Biochemist: Which surface does the antibody Fv cover on our target, a glutaredoxin from Cystobacterineae?

Target: MKPVKIYTTTYCGYCVRAKDLLTRKGVKYEELDVTGNDDMREKLVEMSGGQRTVPQIWIGDTHVGGYSDLARLETEGRLDPLLA

Starting design: VH: QLQLQESGPGLVKPSETLTLTCTVSGGSISISNARLVWIRQPPGKGLEWIGHIWDSTLIYYNPSLKSRVTVSVDTSKNQFSLKLNSVAATDTALYYCARRDVGEGGRIREIWGQGTLVTVSS VL: QSALTQPASVSGSPGQSITISCTGTSSDPEKDYYVSWYQQHPGKAPELMIYKDSKRPSGVSDRFSGSKSGNTASLTISGLQAEDEADYYCSSGASGNRRVFGGGTKLTVL

Backbone model:
Amino acid sequence: MKPVKIYTTTYCGYCVRAKDLLTRKGVKYEELDVTGNDDMREKLVEMSGGQRTVPQIWIGDTHVGGYSDLARLETEGRLDPLLA
Amino acid sequence: QLQLQESGPGLVKPSETLTLTCTVSGGSISISNARLVWIRQPPGKGLEWIGHIWDSTLIYYNPSLKSRVTVSVDTSKNQFSLKLNSVAATDTALYYCARRDVGEGGRIREIWGQGTLVTVSS
Amino acid sequence: QSALTQPASVSGSPGQSITISCTGTSSDPEKDYYVSWYQQHPGKAPELMIYKDSKRPSGVSDRFSGSKSGNTASLTISGLQAEDEADYYCSSGASGNRRVFGGGTKLTVL
């Protein structure tokens, strides 16, 4: 089972939706809340290819993207293989 | 006082491989939390991103060049490099290297080399 | 193949303010990207003037300001001076972890 990391902020609706999806699938994840952390927010921008938004999700070394990317993987049946 | 300097051939024949090196001087080369970038500019035209390395590990390439391009870093020499295979006349450009550092508080410092003209001609 | 649209040229007189626009193609609220602005004088390398839509690096005059609303970023230069005559480029991330530049804007100071 590959590790899952999700970068979030406080008061983030898409972050709640992404966590809900992972929880419904029984997936354990590490949440990294970057609220008020300018250093980590800037590093997250670089790691995500310039995106200023949260959530940002990694499964192992794979950058999945945000909630809509995660949801698309699930709908397409591609999320479980990525987690394995 | 960090400075970047591109080096490599000014003339390359079609179908050959272009190799350029960017040397970092004037300070400690720390590539943690740094974006090491290659950009080109055809004569009289705009800027085109070629690719970059973030934090020594994440490598991204322009999709139009991805099949022909490799970027790499050599920390022991304070250098990072561009390799472009199978060049054609359309690869004639002024080639820049650049470095963007993420410092404390998310502050950004970005420096560019002066550029090196590469002409692809038989 | 730029996804960022800039006017080809703008002009202004010394002491005036001008604004250069940079319009992207994405309106997806989940895929919003920061914009940077670069100044390039003839024969010189580009210099970063604005990052994260509106932040100035150390050493950049506060006559340069940036903003972003919806799909459009703007660079505003107040108190125009002759040395502001240059090419200006916006830059942004894009889908697929790409970086893109706008086509550039030539600023003429009359």
């Amino acid at each position: 089972m590959k590790p899952v990391k999700i970068y979030t902020t406080t008061y983030c609706g898409y972050c709640v939706r992404a966590k809900d999806l992972l929880t419904r699938k029984g997936v354990k994840y590490e949440e990294l809340d970057v609220t008020g952390n300018d250093d980590m927010r800037e590093k997250l921008v670089e790691m995500s290819g310039g995106q200023r938004t949260v959530p940002q999700i990694w499964i192992g070394d794979t950058h999945v993207g945000g909630y809509s990317d995660l949801a698309r993987l699930e709908t397409e049946g591609r999320l479980d293989p990525l987690l394995a | 006082q960090l400075q970047l300097q591109e080096s490599g051939p000014g003339l390359v024949k079609p179908s050959e491989t272009l190799t350029l090196t960017c040397t970092v001087s004037g300070g400690s080369i720390s590539i943690s939390n740094a974006r090491l970038v290659w950009i080109r500019q055809p004569p009289g035209k705009g800027l085109e991103w070629i690719g970059h390395i973030w934090d020594s590990t994440l490598i991204y390439y322009n999709p139009s060049l991805k099949s022909r391009v490799t970027v790499s870093v050599d920390t022991s020499k304070n250098q990072f490099s561009l390799k472009l295979n199978s060049v054609a006349a359309t690869d004639t450009a002024l080639y820049y290297c650049a470095r963007r550092d993420v410092g404390e508080g998310g502050r950004i410092r970005e420096i560019w080399g002066q550029g090196t003209l590469v002409t692809v001609s038989s | 193949q730029s996804a960022l649209t800039q006017p080809a040229s703008v002009s202004g007189s010394p002491g005036q303010s001008i604004t250069i626009s940079c319009t992207g193609t994405s309106s997806d609220p989940e895929k919003d990207y920061y914009v940077s602005w670069y100044q390039q004088h003839p024969g010189k390398a580009p210099e970063l003037m604005i990052y994260k839509d509106s932040k100035r690096p150390s050493g950049v005059s506060d006559r340069f300001s940036g903003s972003k609303s919806g799909n459009t970023a703007s660079l505003t230069i107040s108190g125009l001076q002759a040395e502001d005559e240059a090419d200006y480029y916006c830059s942004s991330g894009a889908s697929g972890n790409r970086r893109v530049f706008g086509g550039g804007t030539k600023l003429t100071v009359l």

Structural biologist: It covers the target's helix bearing E42 and E46, the loop around R52, and the stretch from G66 to D69. Numbering is sequential along each chain, not an antibody scheme. All structures and binding effects here are computed, not measured in a laboratory.

Biochemist: How is binding affected by heavy-chain R to F at position 100, with light-chain E to D at position 30 and Y to F at position 33?

Structural biologist: Negatively, by prediction. No reliable pose emerges, but removing heavy-chain R100's salt bridge to target E46 and shortening light-chain E30, which hydrogen-bonds to target Y67 and S68, could both contribute.

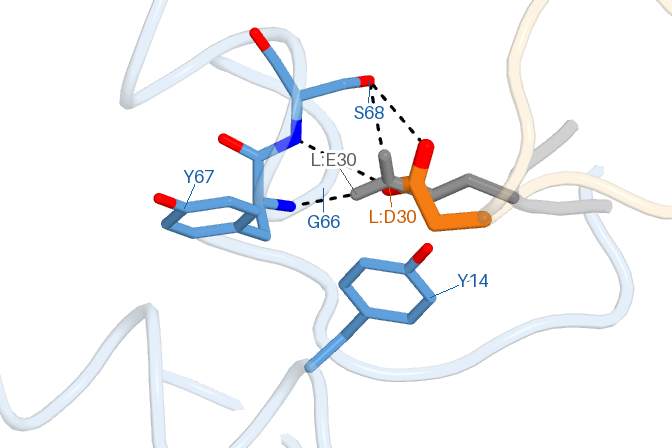
Light-chain E to D at position 30, old side chain gray and new orange, with target Y14, G66, Y67 and S68 in blue. The close-ups each come from a single predicted structure, whose polar contacts are dashed; only those that persist from model to model count as bonds in the text.

Biochemist: Can heavy-chain G to R at position 103, with light-chain K to Q at position 31 and Y to D at position 33, out-bind the start?

Structural biologist: No, it is predicted to fall short. Its placement is uncertain, though glutamine cannot keep light-chain K31's salt bridge to target D69, and aspartate lacks the ring that lay against target G50 and Q51.

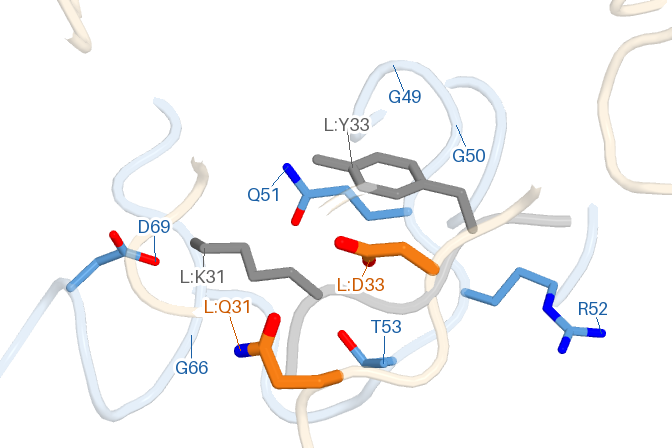
Light-chain Y to D at position 33 and K to Q at position 31, with target G50, Q51 and D69.

Biochemist: Any penalty from light-chain E to V at position 30, N to L at position 97 and R to H at position 98?

Structural biologist: Yes, a predicted penalty, with no dependable structure. Valine cannot reproduce glutamate's side-chain hydrogen bonds, a plausible cause, since the other two positions only graze the target.

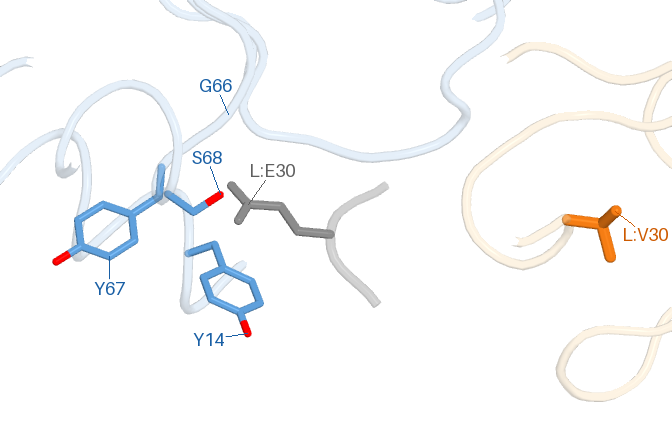
Light-chain E to V at position 30, overlaid on the earlier pose, with target Y67 and S68.

Biochemist: Light-chain P to Y at position 29 and N to R at position 97: keep or toss?

Structural biologist: Toss; predicted binding worsens. Both original residues make little contact and the new pose is unresolved, so the cause is unclear.

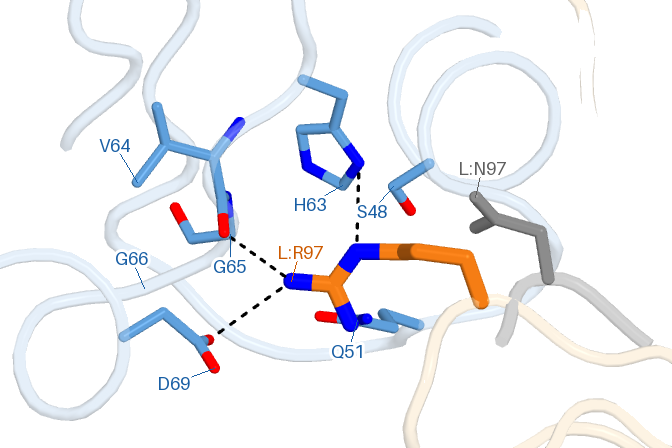
Light-chain N to R at position 97, with target Q51, H63 and D69.

Biochemist: Is heavy-chain G to D at position 105, with light-chain E to P at position 30 and R to I at position 98, a downgrade?

Structural biologist: Yes, a computed downgrade, without a trustworthy pose. The glycine's backbone bonds to target D39, which aspartate might repel, while proline lacks both glutamate's carboxylate and its backbone NH.

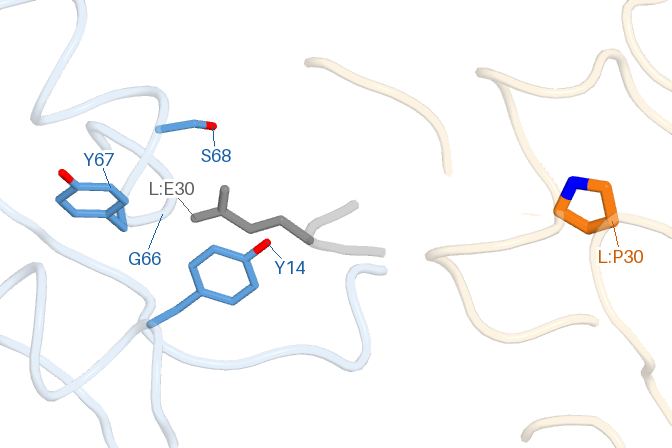
Light-chain E to P at position 30, overlaid on the earlier pose, with target Y67 and S68.

Biochemist: How do light-chain P to Y at position 29 and D to L at position 32 affect binding?

Structural biologist: Negatively, the prediction says. The geometry is unsettled, but leucine cannot replace aspartate's salt bridge to target R52.

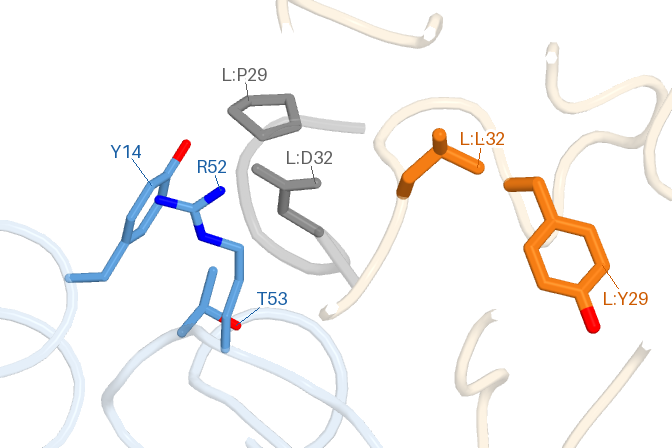
Light-chain D to L at position 32 and P to Y at position 29, overlaid on the earlier pose, with target Y14, R52 and T53.

Biochemist: Can heavy-chain R to S at position 35 and R to H at position 100, with light-chain Y to N at position 34, beat the start?

Structural biologist: No, modelled binding falls short, with no convincing pose. Both arginines paired with target E46, and the tyrosine rested on target V45 and R52, so the combined loss may be too much.

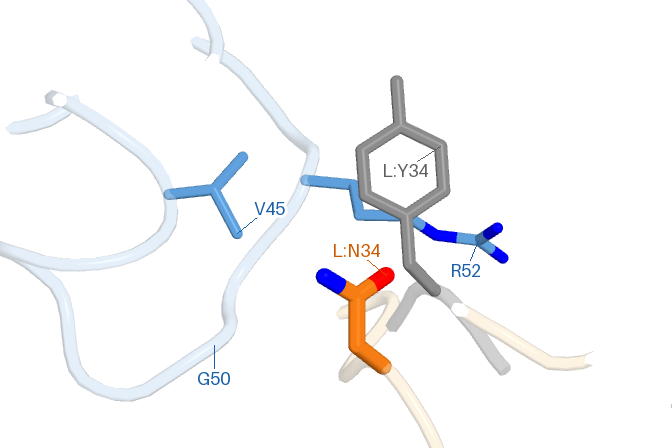
Light-chain Y to N at position 34, with target V45, G50 and R52.

Biochemist: Any penalty from heavy-chain Y to A at position 60 and I to L at position 108?

Structural biologist: Yes, one is predicted, and the docking is uncertain. Alanine forfeits tyrosine's hydrogen bond to the target M47 backbone, and leucine may fit differently against target E42.

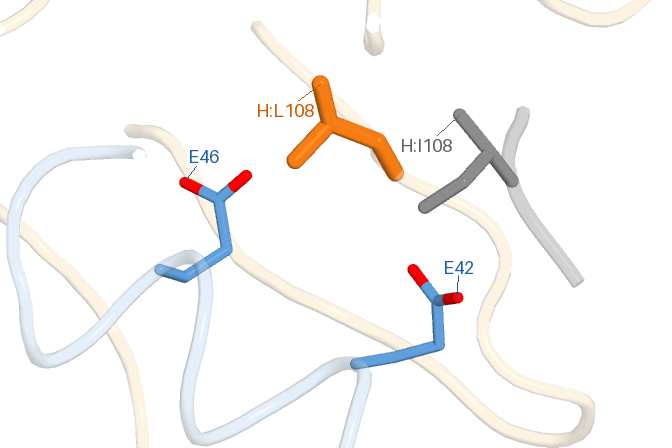
Heavy-chain I to L at position 108, with target E42 and E46.

Biochemist: Heavy-chain R to L at position 35 and light-chain D to E at position 32: keep or toss?

Structural biologist: Keep; predicted binding improves, making this the current lead. Leucine gives up a salt bridge to target E46, while the longer glutamate preserves the pairing with target R52 and also reaches T53. Heavy-chain Y60 gains hydrogen bonds to target W58 and D61. Either replacement could be responsible.

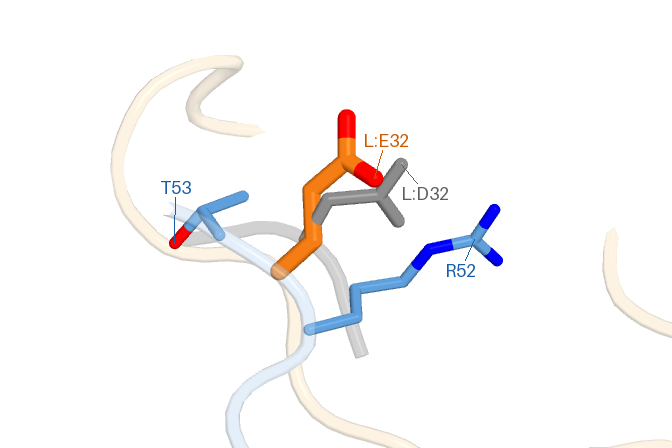
Light-chain D to E at position 32, with target R52 and T53.

Biochemist: Is light-chain K to Y at position 52 a downgrade from the current lead?

Structural biologist: Yes, a predicted downgrade. Tyrosine touches target V45 and hydrogen-bonds to E46, which apparently fails to repay the lost salt bridge to target E42.

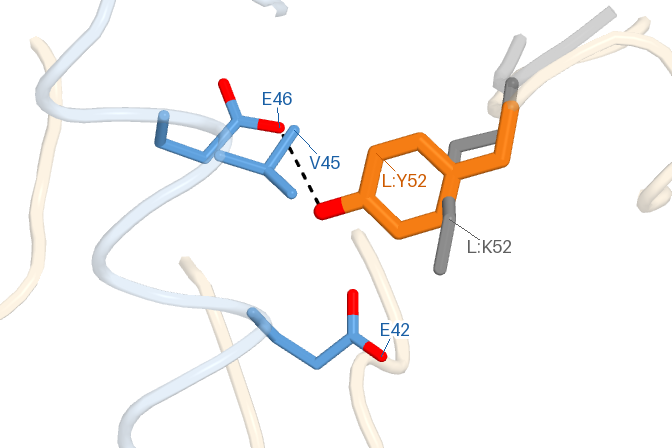
Light-chain K to Y at position 52, with target E42, V45 and E46.

Biochemist: How is binding affected by light-chain G to I at position 93?

Structural biologist: Negatively, in the model. Isoleucine adds packing against target G49 and G50, but heavy-chain contacts with target D61 and E46 are lost, suggesting that its bulk shifts the interface.

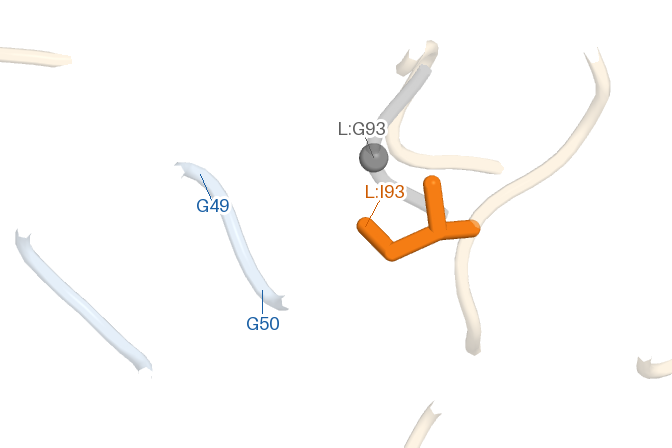
Light-chain G to I at position 93, with target G49 and G50.

Biochemist: Can heavy-chain V to L at position 102 out-bind the current lead?

Structural biologist: Yes, by a large predicted margin, so it takes over. Leucine retains valine's contacts with target E42 and E46 and adds K43. Its extra length probably covers the hydrocarbon stems of these charged residues better, although some heavy-chain packing is lost elsewhere.

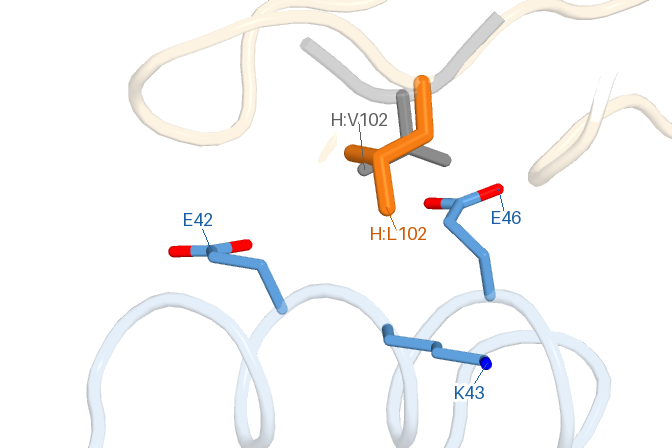
Heavy-chain V to L at position 102, with target E42, K43 and E46.

Biochemist: Any penalty from heavy-chain I to R at position 108 and light-chain Y to W at position 33?

Structural biologist: Yes, a large computed penalty. Arginine trades packing for a salt bridge with target E46, and tryptophan stays against target Q51 but loses the hydrogen bond. Heavy-chain W54, L58 and Y60 also shed contacts, so a new charge pair need not mean a better fit.

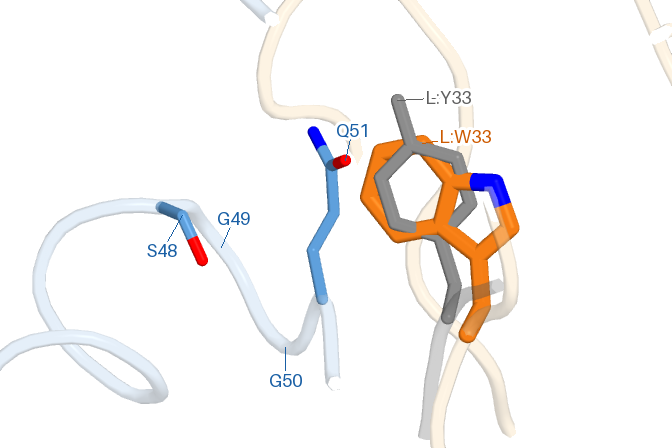
Light-chain Y to W at position 33, with target G50 and Q51.

Biochemist: Light-chain R to I at position 98 alone: keep or toss?

Structural biologist: Toss; expected binding worsens. Neither residue contacts the target consistently, so contacts don't explain it.

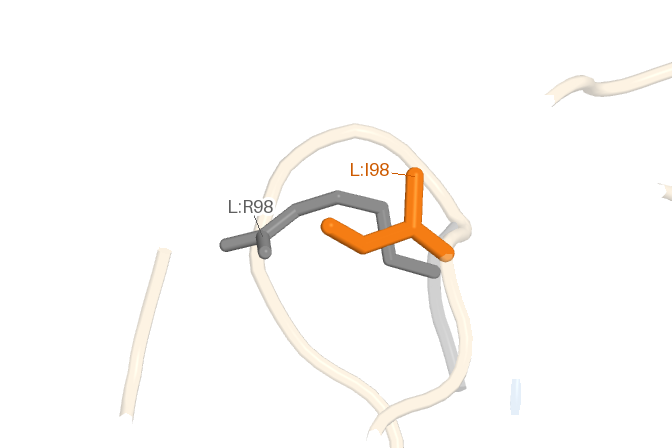
Light-chain R to I at position 98, with no target residue near enough to draw.

Biochemist: Are light-chain K to Y at position 31 and R to H at position 99 a downgrade?

Structural biologist: Yes, a steep one in the prediction. Tyrosine exchanges the salt bridge to target D69 for hydrogen bonds and packing, while histidine loses a faint contact with target G49. This trial cannot separate their effects.

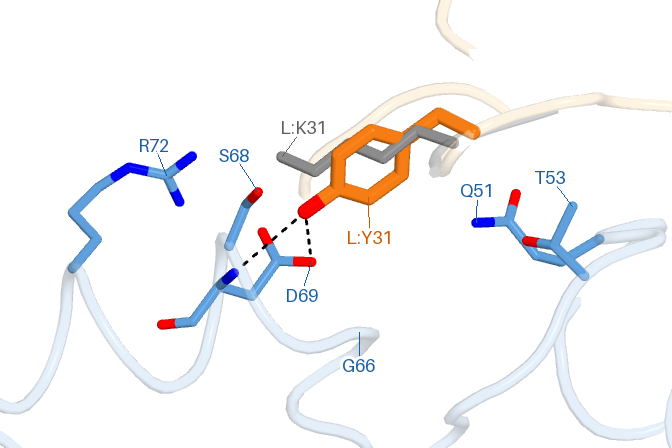
Light-chain K to Y at position 31, with target S68, D69 and R72.

Biochemist: How is binding affected by heavy-chain I to N at position 59, with light-chain K to Y at position 31 and G to A at position 93?

Structural biologist: Positively, by prediction; all three join the current lead. Asparagine bonds backbone to backbone with target D61, and the small alanine rests against target Q51. Tyrosine hydrogen-bonds to target G66 and D69 and removes a positive charge near target R72. Together these seem to outweigh contacts lost by heavy-chain Y60.

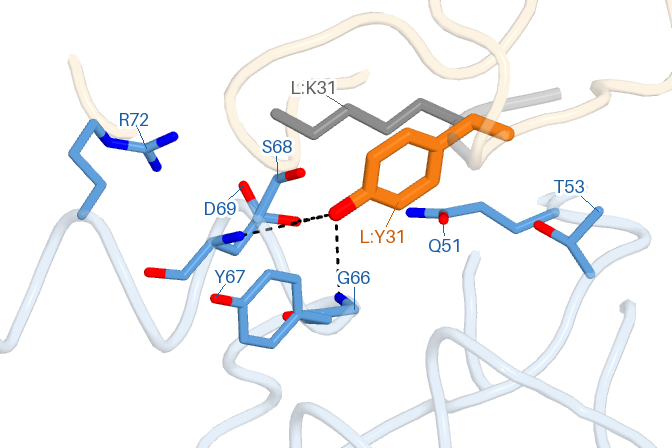
Light-chain K to Y at position 31, with target G66, S68, D69 and R72.

Biochemist: Can heavy-chain L to M at position 58, with light-chain R to H at position 99, out-bind the current lead?

Structural biologist: No, it is predicted to fall far short. Both positions keep their partners, and heavy-chain R100's lost packing against target E46 explains little. The histidine now appears in two large setbacks, making it suspect, though it is not tested alone.

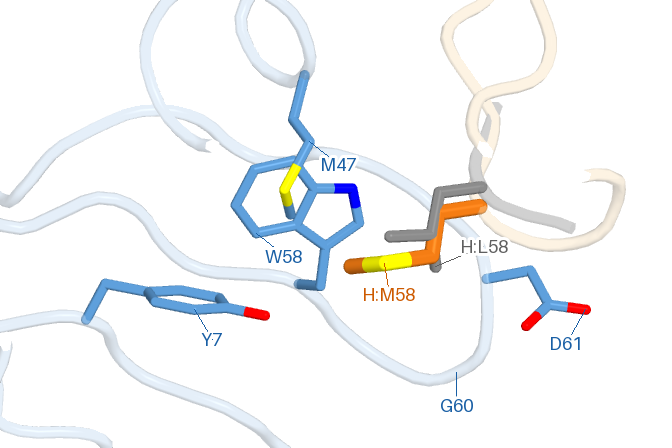
Heavy-chain L to M at position 58, with target M47, W58 and D61.

Biochemist: Which design is best overall?

Structural biologist: The one carrying heavy-chain L35, N59 and L102 with light-chain Y31, E32 and A93, predicted to bind far better than the start.

Final design: VH: QLQLQESGPGLVKPSETLTLTCTVSGGSISISNALLVWIRQPPGKGLEWIGHIWDSTLNYYNPSLKSRVTVSVDTSKNQFSLKLNSVAATDTALYYCARRDLGEGGRIREIWGQGTLVTVSS VL: QSALTQPASVSGSPGQSITISCTGTSSDPEYEYYVSWYQQHPGKAPELMIYKDSKRPSGVSDRFSGSKSGNTASLTISGLQAEDEADYYCSSAASGNRRVFGGGTKLTVL

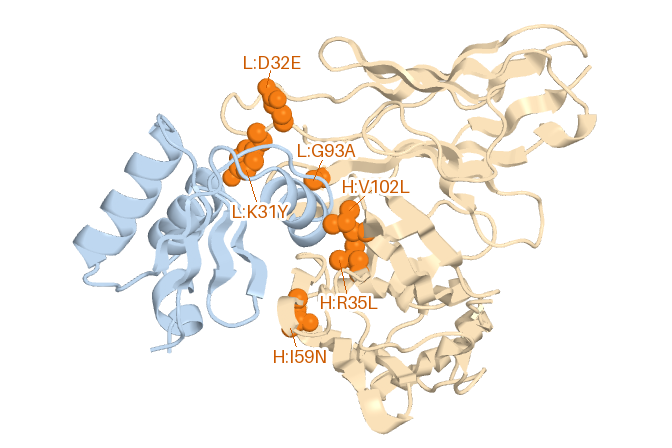
The final complex, target pale blue and binder pale orange, with side chains that differ from the start as orange spheres.

Biochemist: What does this target want from a binder?

Structural biologist: At the target's E42 and E46, the predictions favor positive partners, light-chain K52 and heavy-chain R100 respectively, beside hydrophobic packing from heavy-chain W54, I108 and especially L102. At the target's R52 loop, they favor acids at light-chain positions 32 and 53 and tyrosines at 33 and 34. Along target G66 to D69, light-chain E30 and Y31 supply hydrogen bonds, with light-chain N97 alongside.

They disfavor bulk at light-chain position 93, tyrosine at 52 and isoleucine at 98. Less certainly, because those replacements come in combinations, they also discourage disturbing heavy-chain R100 or light-chain E30, Y33 and R99.